Client: How does a binder grip a surface of oily, flexible methionines while also satisfying the backbone and charged groups around them? That is the problem posed by this target, a PTS EIIB type-2 domain-containing protein from the Terrabacteria group.

Its sequence is: MLNIVTVCGMGFGTSLMLAMQVRDIMSENGIDAKVDPVDLGSFKTMPADMVVAPRDMENQVTEGPAKVVVLIDNLVDKDEVSSKVLEAVKPLL

The starting minibinder, 94 residues long, is: SVVRLAAFVAQFGRRASAAGRRFLAREGGKISAAKARTIRGLMYDIRLNIQYLDRLVDEFARDPKNRKKTEKKMREIMSVIMKPAKKLERVLAQ

Modelled complex:
């Protein structure tokens, strides 16, 4: 089971929205994953297989403990989120 | 109905975001950078979550097999629109 986290800089619910999208992607593709939205402070101490975050958080998340980093330019673009997450997950399977 | 509630929440969020935009146009040079960042961040978060809620409303209509699951997502997103919209209104009133 993969451990995936979502992180967003503003902390108002965008991280949850992104987590909901990633959960749907994993479920639709039969990939066993736990997906949790986390704040940036918690992220820095949480090992994860993958982090999904907006592009503007690149520096903060690449310094963190996730094995794979996925950066999203348009958070409401289902095709972007799906294609990037599914490509990044392949080496973790 | 959950669709009518979603329309109310989206309109509430849009009204709050429009008030934020007007406030920044009038007062943006007169307030602290931290306050301006808070206002812009709340407006951005509200806008993105309204866009996602609109997608869920379309899904609710087009996929009746999954309406209960979609309704649960809609209610979660409505909460994360309402909280920052109310906070934005408070920040603009300060």
């Amino acid at each position: 089971m993969l451990n995936i986290v979502t992180v967003c800089g503003m902390g108002f619910g965008t991280s949850l929205m992104l987590a909901m999208q990633v959960r749907d992607i994993m479920s639709e593709n039969g990939i066993d994953a736990k997906v949790d939205p986390v704040d940036l402070g918690s992220f820095k101490t949480m090992p994860a297989d993958m982090v999904v975050a907006p592009r503007d958080m690149e520096n903060q998340v690449t310094e963190g403990p996730a094995k794979v980093v996925v950066l999203i330019d348009n958070l409401v673009d289902k095709d972007e989120v799906s294609s990037k997450v599914l490509e990044a997950v392949k080496p973790l399977l | 109905s959950v669709v009518r509630l979603a329309a109310f929440v989206a309109q509430f969020g849009r009204r709050a975001s429009a008030a934020g935009r007007r406030f920044l146009a009038r007062e943006g040079g007169k307030i602290s950078a931290a306050k301006a960042r808070t206002i812009r961040g709340l407006m951005y978060d509200i806008r993105l979550n309204i866009q996602y809620l609109d997608r869920l409303v379309d899904e609710f209509a087009r996929d009746p097999k999954n309406r209960k699951k979609t309704e649960k997502k809609m209610r979660e997103i409505m909460s994360v629109i309402m909280k920052p919209a109310k906070k934005l209104e408070r920040v603009l009133a300060q």

Consultant: The starting design mixes nonpolar packing with polar contacts. Every structure here, and every verdict on binding, comes from computation rather than measurement.

On binder helix 2, D45 hydrogen bonds to the side chain and backbone of target T14. Binder L48 rests on target L75 and V76, and binder Q51 also meets that valine. Binder Y52 covers target M17 and Q21, while binder R55 hydrogen bonds to target Q21 and the V76 backbone and lies against K78.

On helix 3, binder I77 sits against target M17 and M20, and binder V80 against target G13. Binder K69 and K73 form salt bridges with target D24, and K73 also leans on target M20.

Client: Choose one label for the binder mutations L48E and N49H together: beneficial, detrimental or neutral.

Consultant: Detrimental, by prediction, so the starting design stays. Binder L48 covers target L75 and V76, and binder N49 grazes target G13, T14 and M17. The variant has no reliable placement on the target. Added charge and bulk may suit this patch poorly, but neither mutation can be singled out.

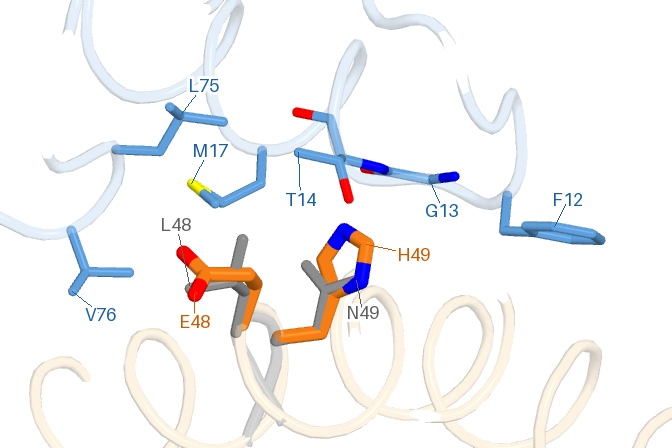
L48E and N49H are laid onto the earlier pose, with old side chains gray, new ones orange, and target F12, G13, T14, M17, L75 and V76 blue. In every panel, a dashed line is a polar contact in that particular model; some don't hold up in repeat predictions, and the text doesn't count them.

Client: Does G41A with K87H disrupt association with the target?

Consultant: No, association is predicted to improve, making this the best design so far. Binder G41 only brushes target M10, whereas alanine's methyl group settles against it. On helix 3, H87 lightly touches target F12, where the lysine had no lasting contact. Either could help by covering more of this nonpolar target loop.

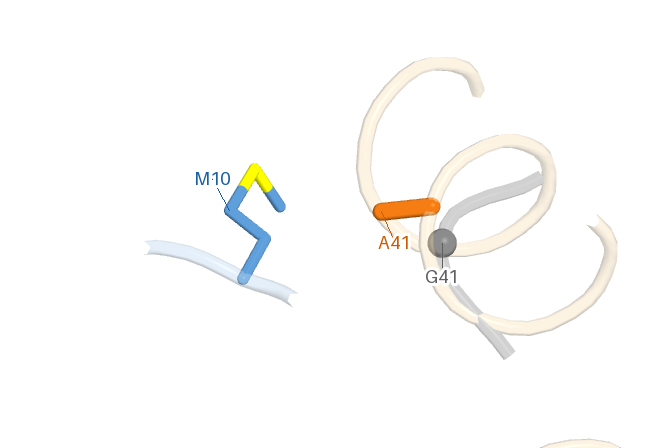
G41A is shown beside target M10.

Client: L48K, Y52N and E76V: keep or toss, binding-wise?

Consultant: Toss; modelled binding worsens. The binder sits differently, and the three positions lose their respective contacts with target L75, with M17 and Q21, and with M20. Giving up a leucine and an aromatic ring plausibly removes useful packing, though the shifted pose makes blame hard to assign.

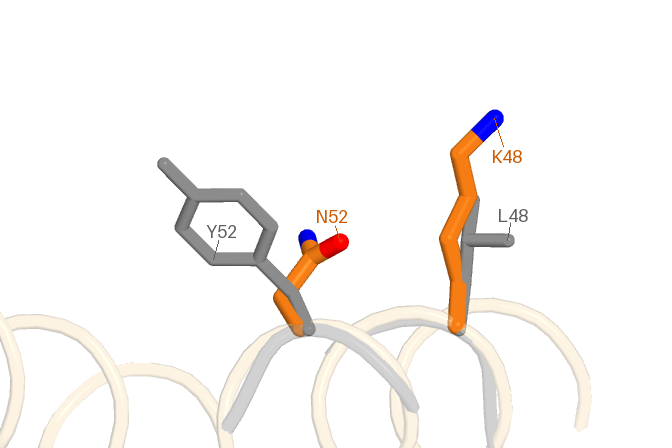
Y52N and L48K are shown with the old binder laid onto the new pose and no target residue close enough to draw.

Client: Might the variant with K69Q and M82R be expected to bind more poorly?

Consultant: No; it is expected to bind better, and both helix 3 mutations carry forward. Binder K69 by now only grazes target D24, and glutamine gives up even that. Position 82 has no stable target contact before or after. The contacts don't explain this gain.

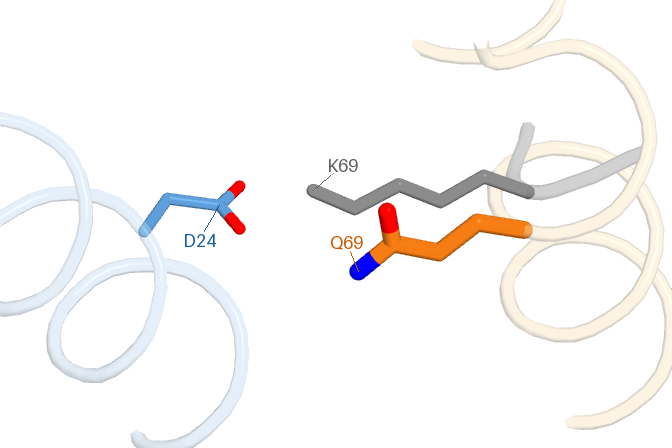
K69Q is shown with target D24.

Client: Do L48I, N66K and P84N hurt binding?

Consultant: No, they are predicted to help, and this becomes the best design so far. Binder L48 contacts only target L75 at this stage, while isoleucine, branched differently, reaches target M17, L75 and V76. Binder K66, in a loop, newly brushes target E28, and binder N84 brushes target F12. Broader nonpolar packing may contribute, but the credit belongs to the set.

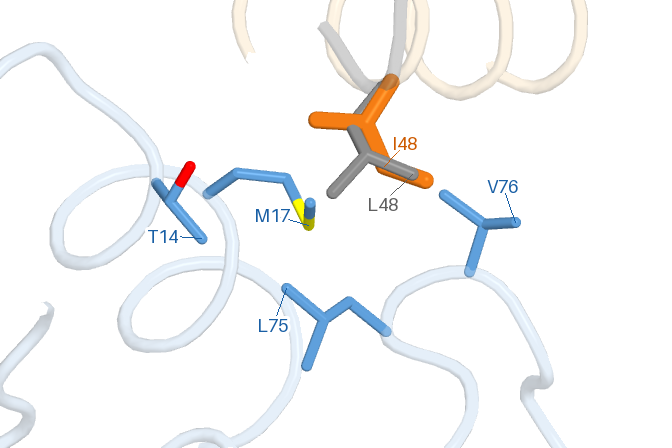
L48I is shown among target T14, M17, L75 and V76.

Client: Is I48V with N49D beneficial, detrimental or neutral?

Consultant: Detrimental in the predictions, so neither is kept. The smaller valine holds target M17 but loses L75 and V76. Binder D49 still skims target G13 and M17, though no longer T14. Lost packing, a charge without a partner, or both could be responsible.

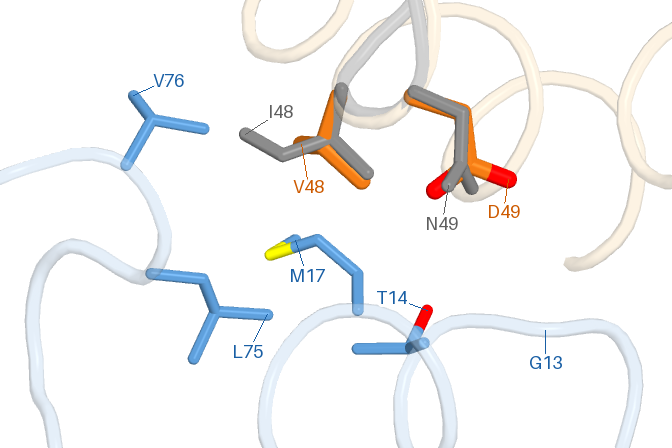
I48V and N49D are shown near target G13, T14, M17, L75 and V76.

Client: Do A10K and F60R disrupt association?

Consultant: No, computed association is about the same, and the best design so far stays as it is. Binder positions 10, on helix 1, and 60, on helix 2, make no lasting target contact in either form, which probably explains the indifference.

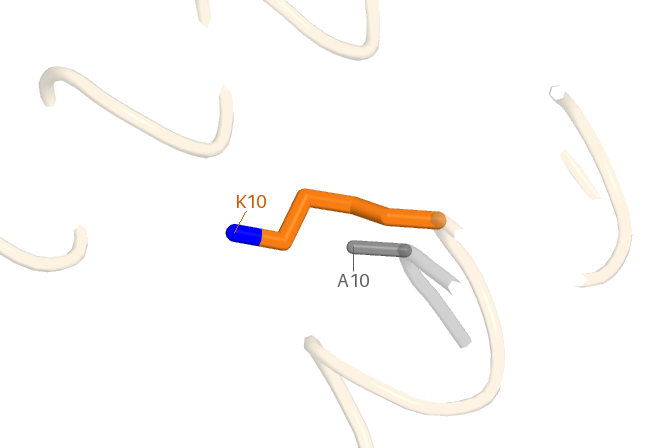
A10K is shown with no target residue near enough to draw.

Client: Keep or toss L42K with N84D?

Consultant: Toss; predicted binding worsens. Binder L42 lies against target F12, and lysine loses that contact. Position 84 trades a light touch on target F12 for one on G13. Elsewhere, binder K73 gains packing against target D24, but binder I48 loses target M17 and V76, and binder I77 loses target M20. New charges near the nonpolar loop may unsettle the wider interface.

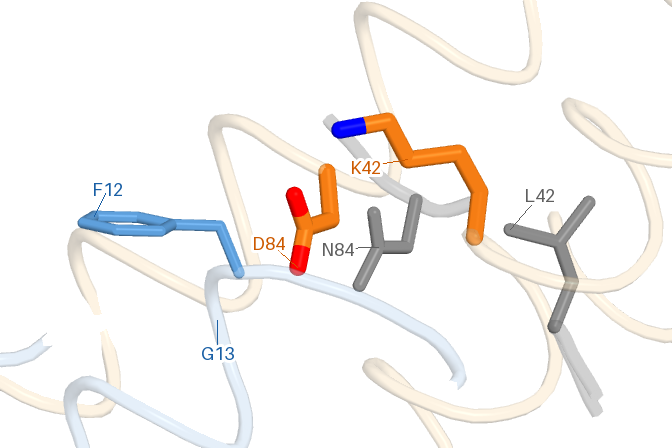
N84D and L42K are shown with target F12 and G13.

Client: Might Y52Q with I77Y be expected to bind more poorly?

Consultant: Yes, far poorer binding is expected, and both are dropped. Binder Y52 and I77 share target M17, with the tyrosine also on target Q21 and the isoleucine on M20. The variant finds no dependable binding position. Removing one ring and adding another may spoil the fit around the methionines.

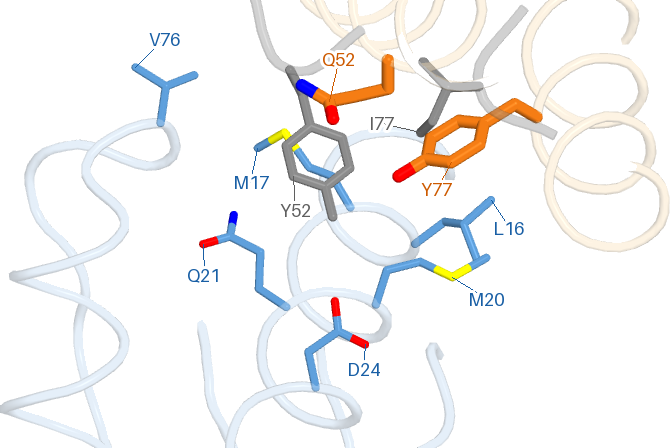
I77Y and Y52Q are shown with target L16, M17, M20, Q21, D24 and V76.

Client: Does R55K with I77F hurt binding?

Consultant: Yes, it hurts predicted binding badly, so neither stays. Binder R55 hydrogen bonds to target Q21 and the V76 backbone, and binder I77 fits against target M17 and M20. The new contacts are too uncertain to read. Lysine preserves charge and phenylalanine preserves oiliness, so shape or hydrogen-bond geometry may be what suffers.

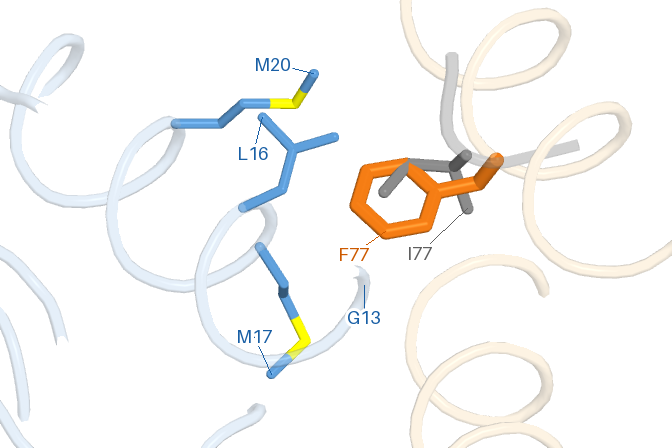
I77F is shown with target G13, L16, M17 and M20.

Client: Which label fits Q51F with K73H: beneficial, detrimental or neutral?

Consultant: Strongly detrimental, as modelled, and the pair is discarded. Binder Q51 meets target V76, while binder K73 lies along target M20 and pairs with D24. No trustworthy arrangement emerges for the variant. Histidine, shorter and mostly uncharged, would probably lose that salt bridge, and phenylalanine could crowd the target valine.

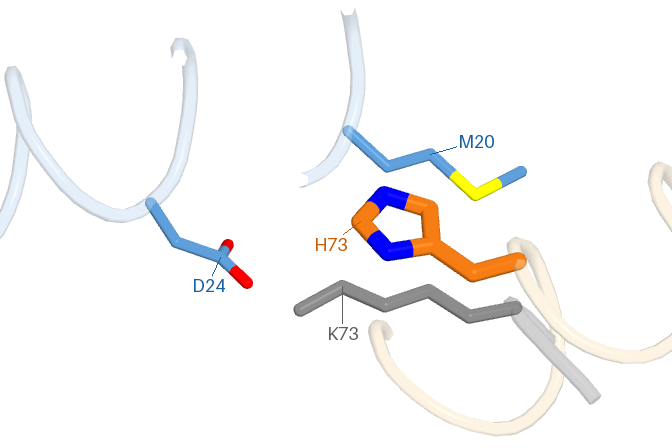
K73H is shown beside target M20 and D24.

Client: Does D45Y with Y52L disrupt association?

Consultant: Yes, association is predicted to be severely disrupted, and neither carries forward. Binder D45 touches target F12 and hydrogen bonds to T14, while binder Y52 covers target M17 and Q21. The variant cannot be placed with confidence. Aspartate suits the start of a target helix, where backbone NH groups need partners, and tyrosine probably cannot fill that role. Losing the ring at position 52 may also cost packing.

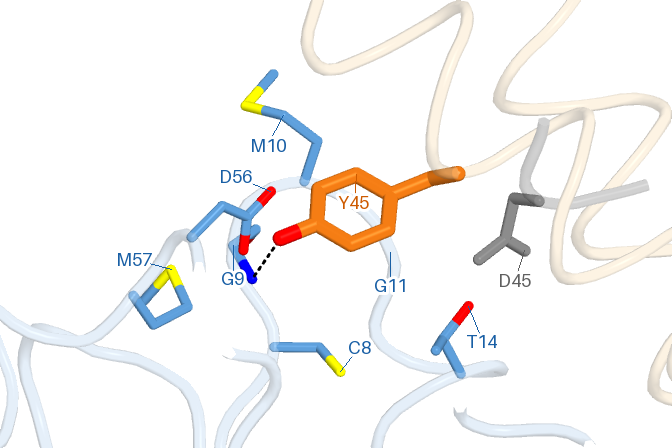
D45Y is shown with target C8, G9, M10, G11, T14, D56 and M57.

Client: T38I and R55Q: keep or toss?

Consultant: Keep; computed binding improves, giving a new best design so far. Binder I38 presses against target M10, which threonine only grazed, a sensible nonpolar match. Binder Q55 retains the hydrogen bond to the target V76 backbone and packs against that residue, but gives up arginine's contacts with target Q21 and K78. Meanwhile, binder L42 gains target M10, binder N49 settles on target G13, and binder E59 forms a salt bridge with target K78. The gain may be spread across these changes.

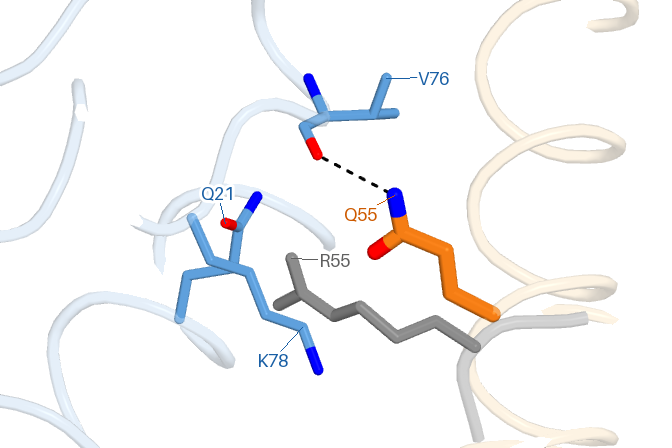
R55Q is shown with target Q21, V76 and K78.

Client: Might I48D with Q51I be expected to weaken binding?

Consultant: No; stronger binding is expected, and both are kept. Binder I48 contacts target M17 and L75 at this point, whereas aspartate lies against V76. Binder I51 packs against that same valine, which glutamine was only brushing. Binder Y52 gains target M20, and binder I77 gains target L16. Against that, binder Y44 loses target L75, and binder E59 and K66 lose their salt bridges to target K78 and E28. Better central packing may outweigh those losses, but the aspartate could be helpful or merely tolerated.

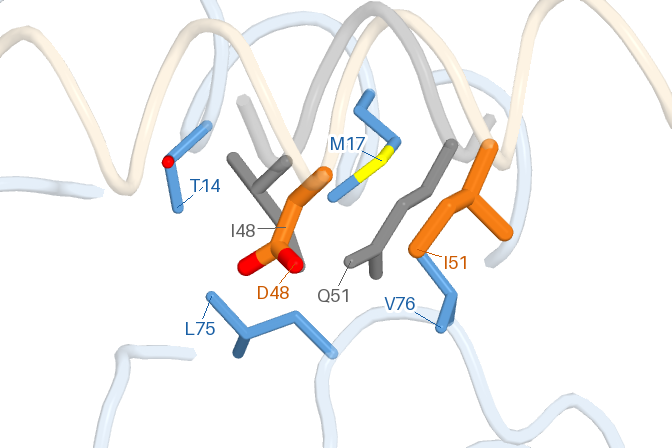
I48D and Q51I are shown with target T14, M17, L75 and V76.

Client: Do Y52L and I77V hurt binding?

Consultant: Yes, the predicted loss is large, so both are rejected. Binder Y52 spans target M17, M20 and Q21, and binder I77 spans target L16, M17 and M20. With the smaller replacements, no convincing complex appears. Both are nonpolar, which suggests that oiliness alone is not enough for this pair of positions.

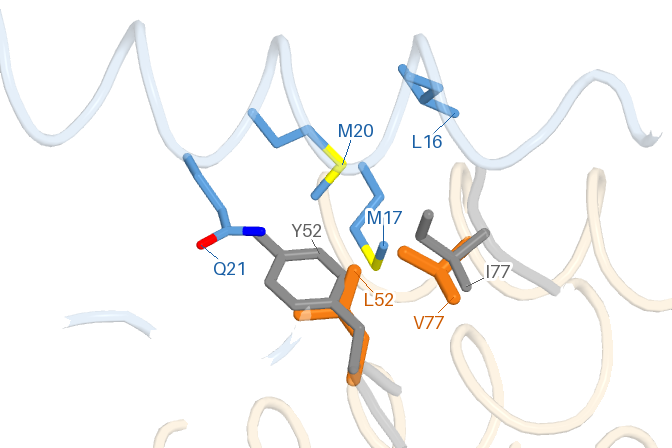
Y52L and I77V are shown with target L16, M17, M20 and Q21.

Client: Choose a label for D48I with I77E: beneficial, detrimental or neutral.

Consultant: Strongly detrimental, by prediction, and neither is adopted. Binder position 48 contacts target V76 either way. Binder E77 retains target M20 but loses L16 and M17, although binder V80 picks up that leucine. Since isoleucine at 48 served in earlier designs, charge on the nonpolar patch at 77 is the likelier cause, though it isn't isolated.

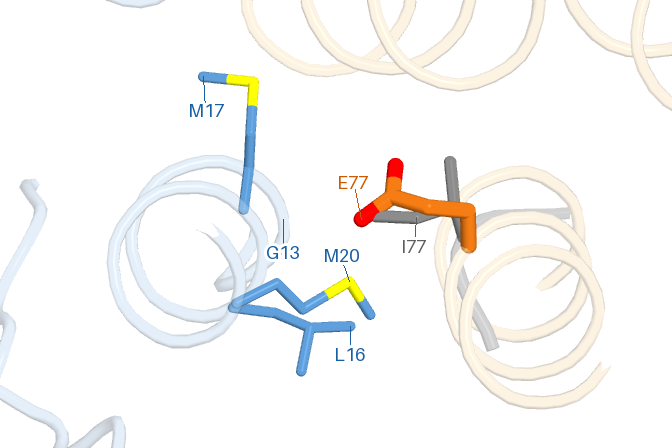
I77E is shown with target G13, L16, M17 and M20.

Client: Which design comes out best overall?

Consultant: The one that gained I48D and Q51I. Relative to the start, it carries T38I, G41A, L48D, Q51I, R55Q, N66K, K69Q, M82R, P84N and K87H. It is predicted to bind far better, with a confidently modelled interface.

Its sequence is: SVVRLAAFVAQFGRRASAAGRRFLAREGGKISAAKARIIRALMYDIRDNIIYLDQLVDEFARDPKKRKQTEKKMREIMSVIRKNAKHLERVLAQ

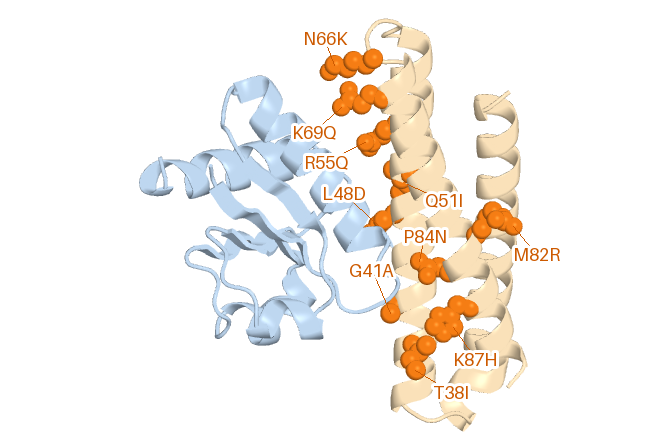
The whole final complex is shown with the target pale blue, the binder pale orange, and side chains that differ from the start as orange spheres.

Client: So what does this target want from a binder?

Consultant: The predictions favor an aromatic Y52 and a branched, nonpolar I77 on the binder, together covering target L16, M17, M20 and Q21. Every design that changes either fares worse, though always with other mutations present. They also favor nonpolar binder residues at 38, 41 and 42 around target M10, and isoleucine at 51 against target V76.

The favored polar contacts surround that packing. Binder D45 hydrogen bonds to target T14 and the G13 backbone, binder Q55 and N84 to the backbones of target V76 and G11 respectively, and binder K73 pairs with target D24. Binder position 48 seems to depend on its neighbors, since both isoleucine and aspartate appear in improved designs.

On the same evidence from combined mutations, the predictions argue against shrinking binder residue 52, resizing or charging 77, putting a bulky ring at 45, replacing the lysine at 73, or adding charge at 42, 49 or 84.